# Substitutions in a minibinder against a DUF4180 protein

The target is a DUF4180 domain-containing protein from Actinomycetes.

Target sequence: MADVLEERAGVPVLVCDPAGPPVATTEQALDLIGGAAWGGAQVVALPAERLDPSFFALGTRFAGDVMQKFVNYRLRLVVVGDISAHLAASGALRALVAESNRHEHIWFVPDLAALDARLAA

Starting binder: NRNLISRKARLYEYVSGDDNDPESRRIFDSPDEIMEKIDELYERAVDITDEEELEEAAEEFVEELLQ

A model of the two together, with the target as the first chain:
């Protein structure tokens, strides 16, 4: 299926297809951001499997690059799915994910139902 | 504010180190402790706008933690 703009809990969310193109470079992240903004999304719900593994390896600085782009373009990012293997490998990532989930701009959630619950809260 | 989480993410990146280094693992095994240390670093570095200066400040901070 393709990426689909949906209203969830009153918020326009681009629900990204797990089988869509990878996000492994800042150019690919900007392409996604541009399409989402053009379509009127306020939130991008991106399956974790679309993110290149470098996103979860903090030493690559890719996560920070991607997060900065979303913040700069005033678009919220929600990473959707099971990232437990990445969390097991990195204490710094566990802390960053916990920190991000305490704020409003970047979230990590296990599934779309969890996203809906947080948007409604 | 809006830039807080992206700036903290950069700090988490600078302090993450080599995950195979036993010393790095020791300081990053407790998420609550890491978040407290990142809060300290964030406040220490609040006026630093240059990325290289920020990275140097983070490296010095990590060296202090390993002592």

All structures and outcomes described here are computed predictions rather than laboratory measurements.

1. The first variant combines S6D, A9L, E13Q and I34M, and is predicted to be very harmful. In the parent, binder S6 rests against target Q68 and V71, A9 against target L96, and I34 against target G91 and A95. Binder E13 contacts target L58 and R61 and hydrogen-bonds to the backbone of G64. The variant cannot be placed reliably on the target. Crowding at position 9 is one possible cause, but the four effects cannot be separated. The starting design remains the parent.

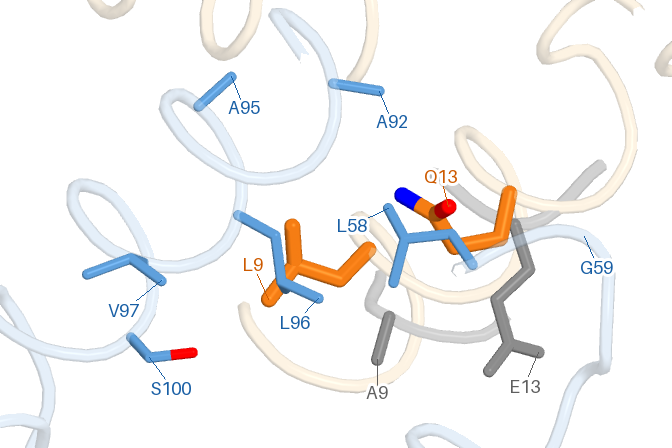
E13Q and A9L are overlaid on the parent's pose near target L58, A92, A95 and L96, with old side chains gray, new ones orange and target residues blue. The close-ups each come from a single predicted structure, whose polar contacts are dashed; some don't hold up in repeat predictions, and the text doesn't count them.

2. For R2I with E55K, the predicted effect is negative. Isoleucine at binder position 2 removes a positive charge beside target R74 while keeping contact with V71 and H105, and binder S6 gains a hydrogen bond to target Q68. However, E55K replaces a salt bridge to target R61 with two neighboring positive charges, which may outweigh those gains. Neither substitution is kept.

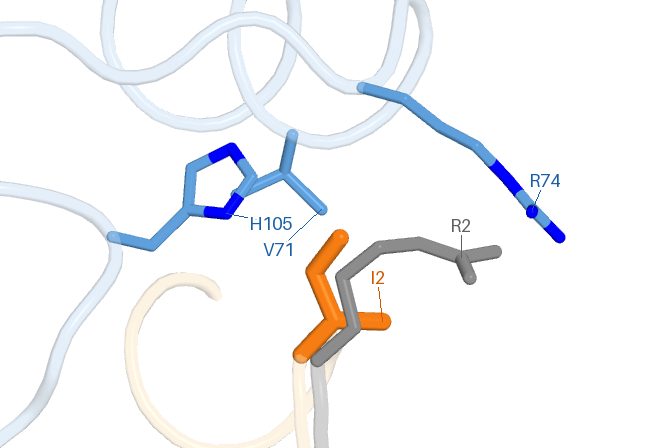
R2I is shown with target V71, R74 and H105.

3. Together, N3S, L4I, R7K and D19E are predicted to be helpful. Binder D19 only grazes target S90, whereas E19, one methylene longer, lies against it and hydrogen-bonds to it and to the backbone of target G91 and A92. That added reach is the likeliest explanation, though it is not tested alone. The other three new residues make little or no contact, while binder R2 and S6 lose their packing against target V71 and Q68, respectively. This variant becomes the parent.

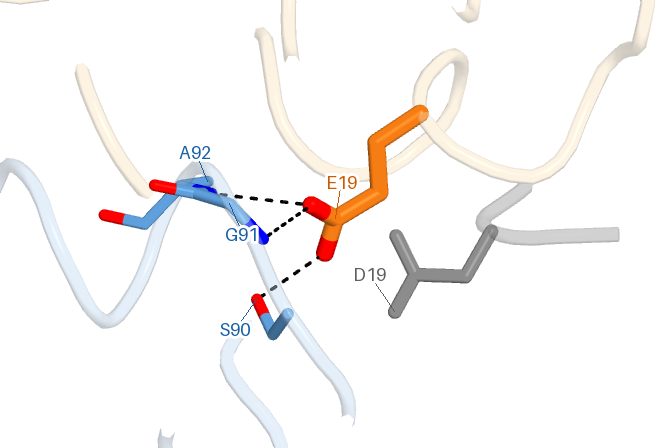
D19E appears beside target S90, G91 and A92, with the old binder overlaid on the new pose.

4. The pair I5L and S16L is predicted to be harmful. Binder position 5 still meets target S100 and H103 but trades E99 for I106. Position 16 shifts from target L58 to A92, and binder I34 loses contact with target G91. The leucines seem to rearrange the packing without improving the fit, and the parent stays.

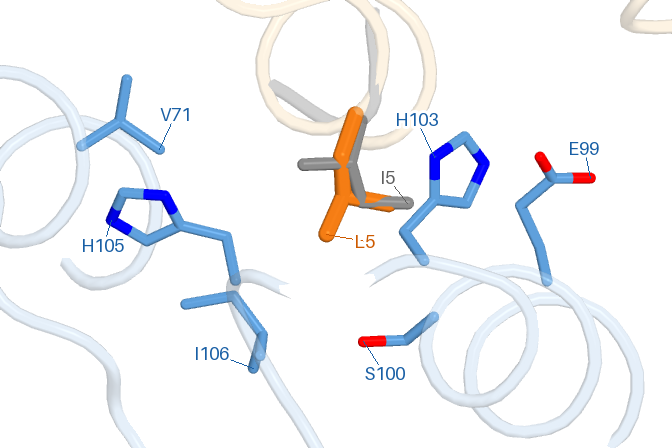
I5L is shown among target E99, S100, H103 and I106.

5. S6V alone has a positive predicted effect. The parent's serine packs only against target V71, while valine reaches M67 and Q68 as well. Replacing a hydroxyl with a compact, branched nonpolar side chain probably covers this partly hydrophobic stretch of target helix better. Here the gain belongs to a single substitution, which is carried forward.

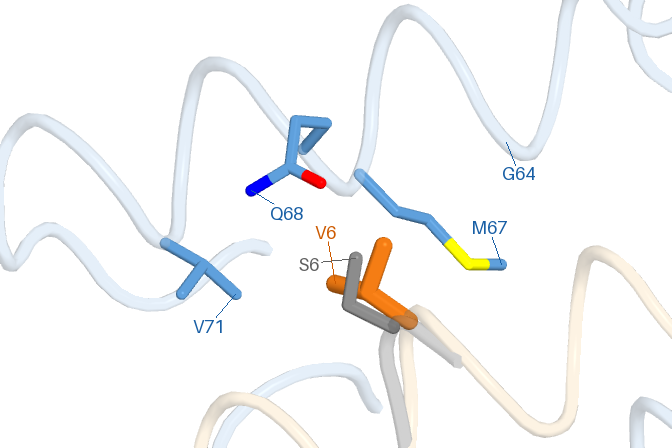
S6V is shown with target G64, M67, Q68 and V71.

6. With I5L, E19D, P31R and I34F, the predicted effect is strongly negative. No dependable binding arrangement emerges, so only the parent's contacts offer clues. Shortening binder E19 may break its hydrogen bonds to target S90, G91 and A92. Binder P31 and I34 both lie against target A95, where arginine and phenylalanine may be too bulky. All four substitutions are dropped.

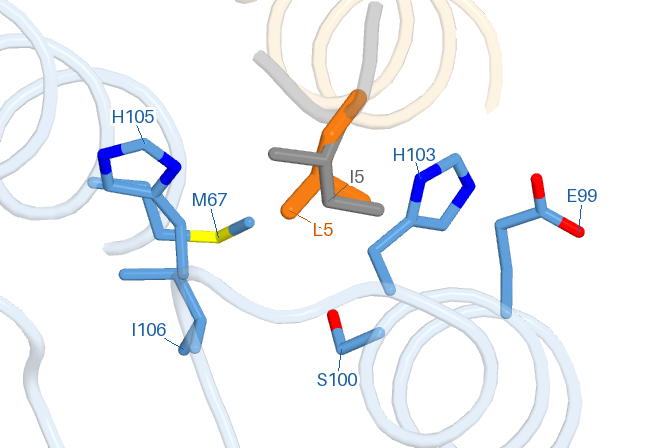
I5L appears with target M67, E99, S100, H103, H105 and I106.

7. D29K and P31A are jointly predicted to be helpful. Binder A31 contacts target R94 as well as A95, where proline meets only A95. Position 29 gives up a faint contact with target R94. Elsewhere, binder E19 gains packing against target A92 as binder F28 loses it. Alanine may let the binder's second helix settle more snugly, although the lysine could also contribute. Both enter the parent.

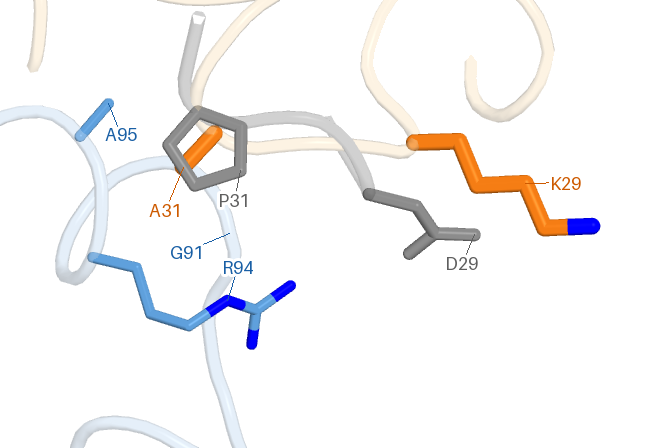
P31A and D29K are shown with target G91, R94 and A95.

8. A variant carrying S3R, V6A, Y12F and S16E is predicted to be very harmful. Its position on the target is uncertain, but two losses are plausible. Alanine trims the valine that covers target M67, Q68 and V71, and phenylalanine lacks the hydroxyl that lets binder Y12 hydrogen-bond to target E99. Binder S3 and S16 make only glancing contacts in the parent, which is retained.

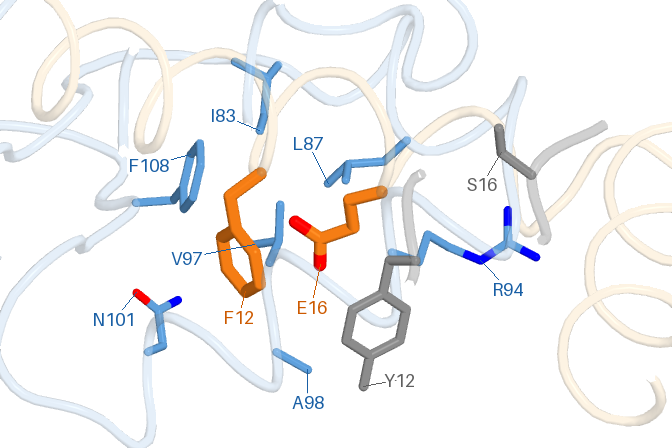
Y12F and S16E are overlaid on the parent's pose, with target L87, R94, V97 and A98 among the residues drawn.

9. The predicted effect of R10M with E19R is strongly negative. In the parent, binder R10 forms a salt bridge with target D65, touches G64 and hydrogen-bonds to the backbone of R61. Methionine cannot reproduce those polar interactions. Arginine at position 19 also reverses the charge and puts a hydrogen-bond donor in place of an acceptor near target S90. Either change could explain why no convincing complex is found, and neither is kept.

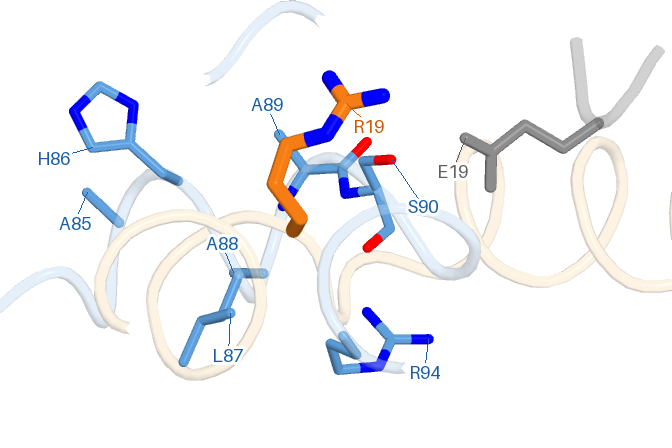
E19R is overlaid on the parent's pose, with target A88, A89, S90 and R94 among the residues drawn.

10. K8R and E13Q together are predicted to be very harmful. The variant has no reliable pose. Arginine keeps the charge that binder K8 uses to pair with target E99, but changes its shape, while glutamine removes a negative charge beside target R61. E13Q also occurs in variant 1, which casts suspicion on it without clearing K8R. The parent is unchanged.

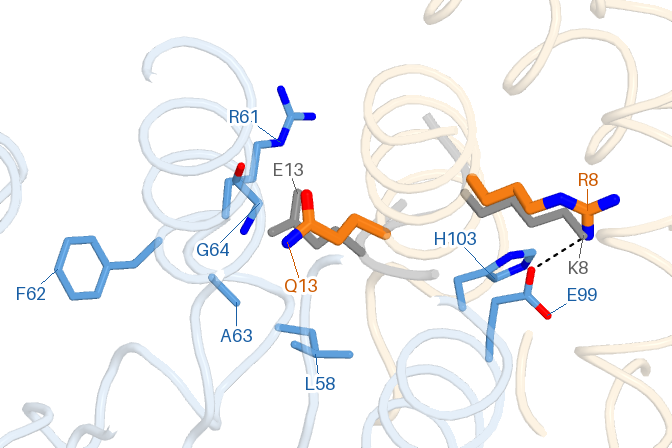
E13Q and K8R are shown with target L58, R61, G64 and E99.

11. Combining I5M, R10S, E13R and I34Q has a strongly negative predicted effect. Serine cannot preserve the salt bridge from binder R10 to target D65, and E13R would bring a positive charge toward target R61. I34Q would put a polar amide against target G91 and A95. These explanations are inferred from the parent, since the variant cannot be positioned with confidence. It is set aside.

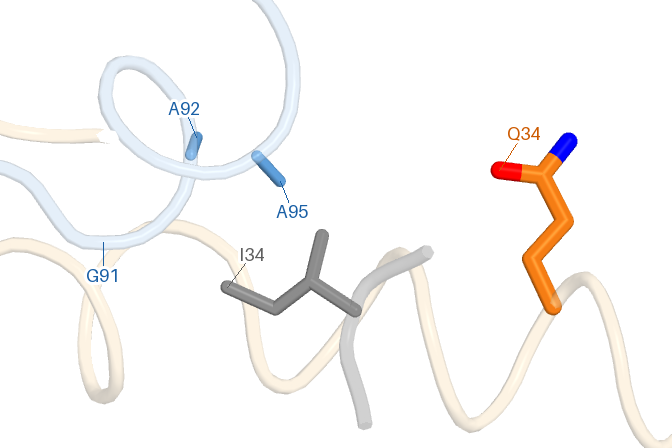
I34Q is overlaid on the parent's pose beside target G91, A92 and A95.

12. I4W, A9P, E19D and I34N are predicted to be very harmful as a group. Binder A9 sits within the first helix against target L96, and proline there would interrupt helical hydrogen bonding. The shorter D19 and polar N34 may also weaken contacts around target G91. No trustworthy pose is available to check these ideas, and the parent stands.

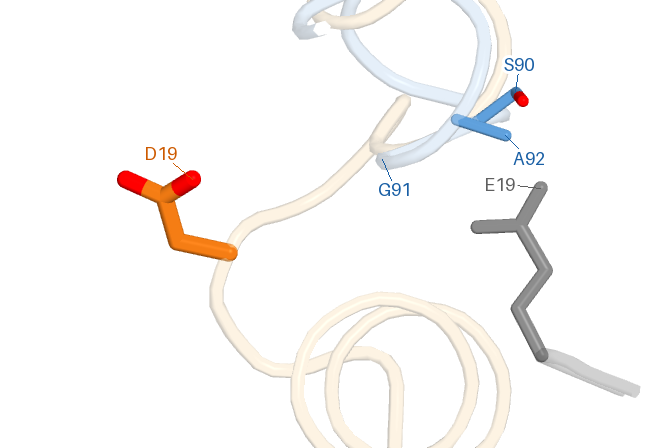
E19D is overlaid on the parent's pose near target S90, G91 and A92.

13. S24I with L66A is predicted to be harmless, leaving the design about level with the parent. Binder position 24 lies in a loop and position 66 in the third helix, and neither makes lasting contact with the target before or after. Binder E19 loses its packing against target A92 at little apparent cost. With no clear gain, the pair is not adopted.

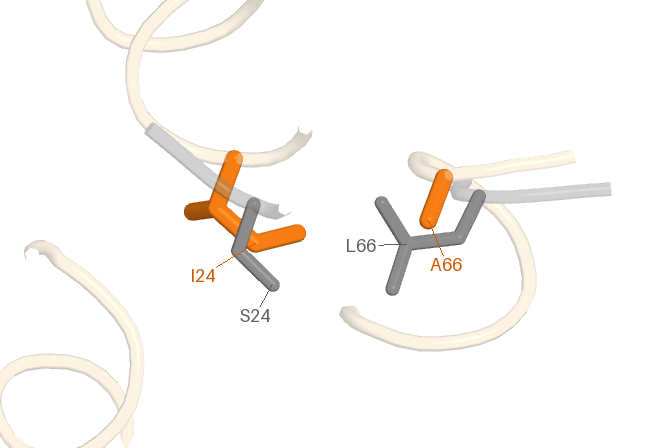
S24I and L66A are shown with no target residue close enough to draw.

14. On its own, E23I is predicted to be harmful. Neither side chain at this binder loop position steadily touches the target. Even so, binder V6 loses contact with target M67, A9 with target L96, and Y12 loses its hydrogen bond to target E99. The local contacts do not explain this, though an indirect shift in the first helix is possible. The parent keeps E23.

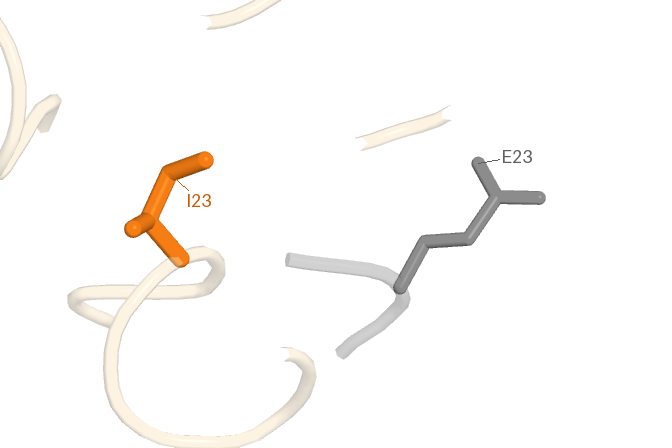
E23I is shown with the old binder overlaid on the new pose and no target residue near enough to draw.

15. For K8N, A9E, E19Q and I34V, the predicted effect is strongly negative. The variant's placement is unresolved. Asparagine forfeits the salt bridge to target E99, and glutamate at position 9 would press a charge against hydrophobic target L96. Neutralizing binder E19 and shortening I34 could further loosen the contacts near target G91. None is carried forward.

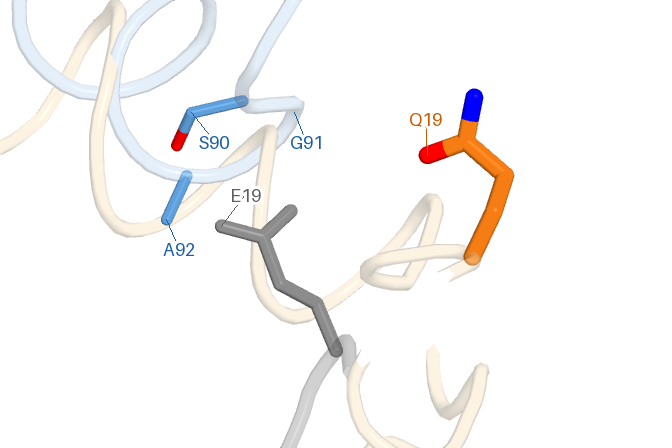
E19Q is overlaid on the parent's pose beside target S90, G91 and A92.

16. The combination of S3L, L11I, E19D and M35K is predicted to be very harmful. In the parent, binder S3 and L11 make little or no target contact, but M35 lies across target A95, A98, E99 and R102. A charged lysine may fit that surface poorly, and D19 may again fall short of its hydrogen-bond partners. The variant yields no credible complex, and the parent stays.

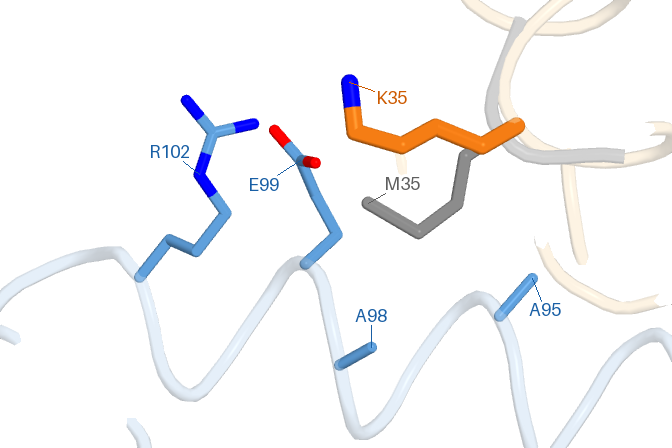
M35K is shown with target A95, A98, E99 and R102.

The best design is variant 7, which carries N3S, L4I, S6V, R7K, D19E, D29K and P31A. Their combined predicted effect relative to the start is strongly positive, and the interface is modelled with confidence.

Final binder: NRSIIVKKARLYEYVSGDENDPESRRIFKSADEIMEKIDELYERAVDITDEEELEEAAEEFVEELLQ

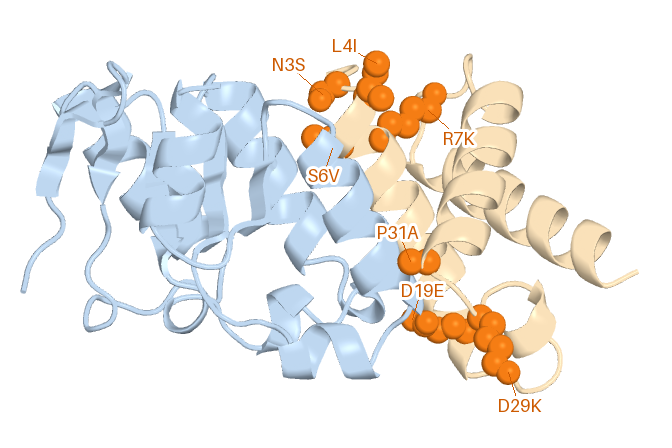
The final complex shows the target in pale blue and the binder in pale orange, with side chains that differ from the start as orange spheres.

Against this target, the predictions favor a first binder helix with compact nonpolar residues: I5 against target E99, S100 and H103, V6 against target M67, Q68 and V71, and a small A9 against target L96. Around them, they favor complementary polar groups. Binder K8 and Y12 engage target E99, binder R10 pairs with target D65, and binder E13, Y14 and the third helix's E55 meet target R61. At position 19, glutamate appears to have the reach and hydrogen-bond acceptors suited to target S90, G91 and A92. On the second helix, the preferred pattern is a small A31 with hydrophobic I34 and M35, all gathered around target A95.

The predictions disfavor variants that put bulk, charge or proline at binder position 9, remove or reverse the matched charges, shorten E19, or replace I34 or M35. Those warnings come from combined substitutions, so each is tentative. The single substitutions give the clearest guidance: valine is favored over serine at position 6, and glutamate over isoleucine at position 23, even though that loop residue lies away from the target.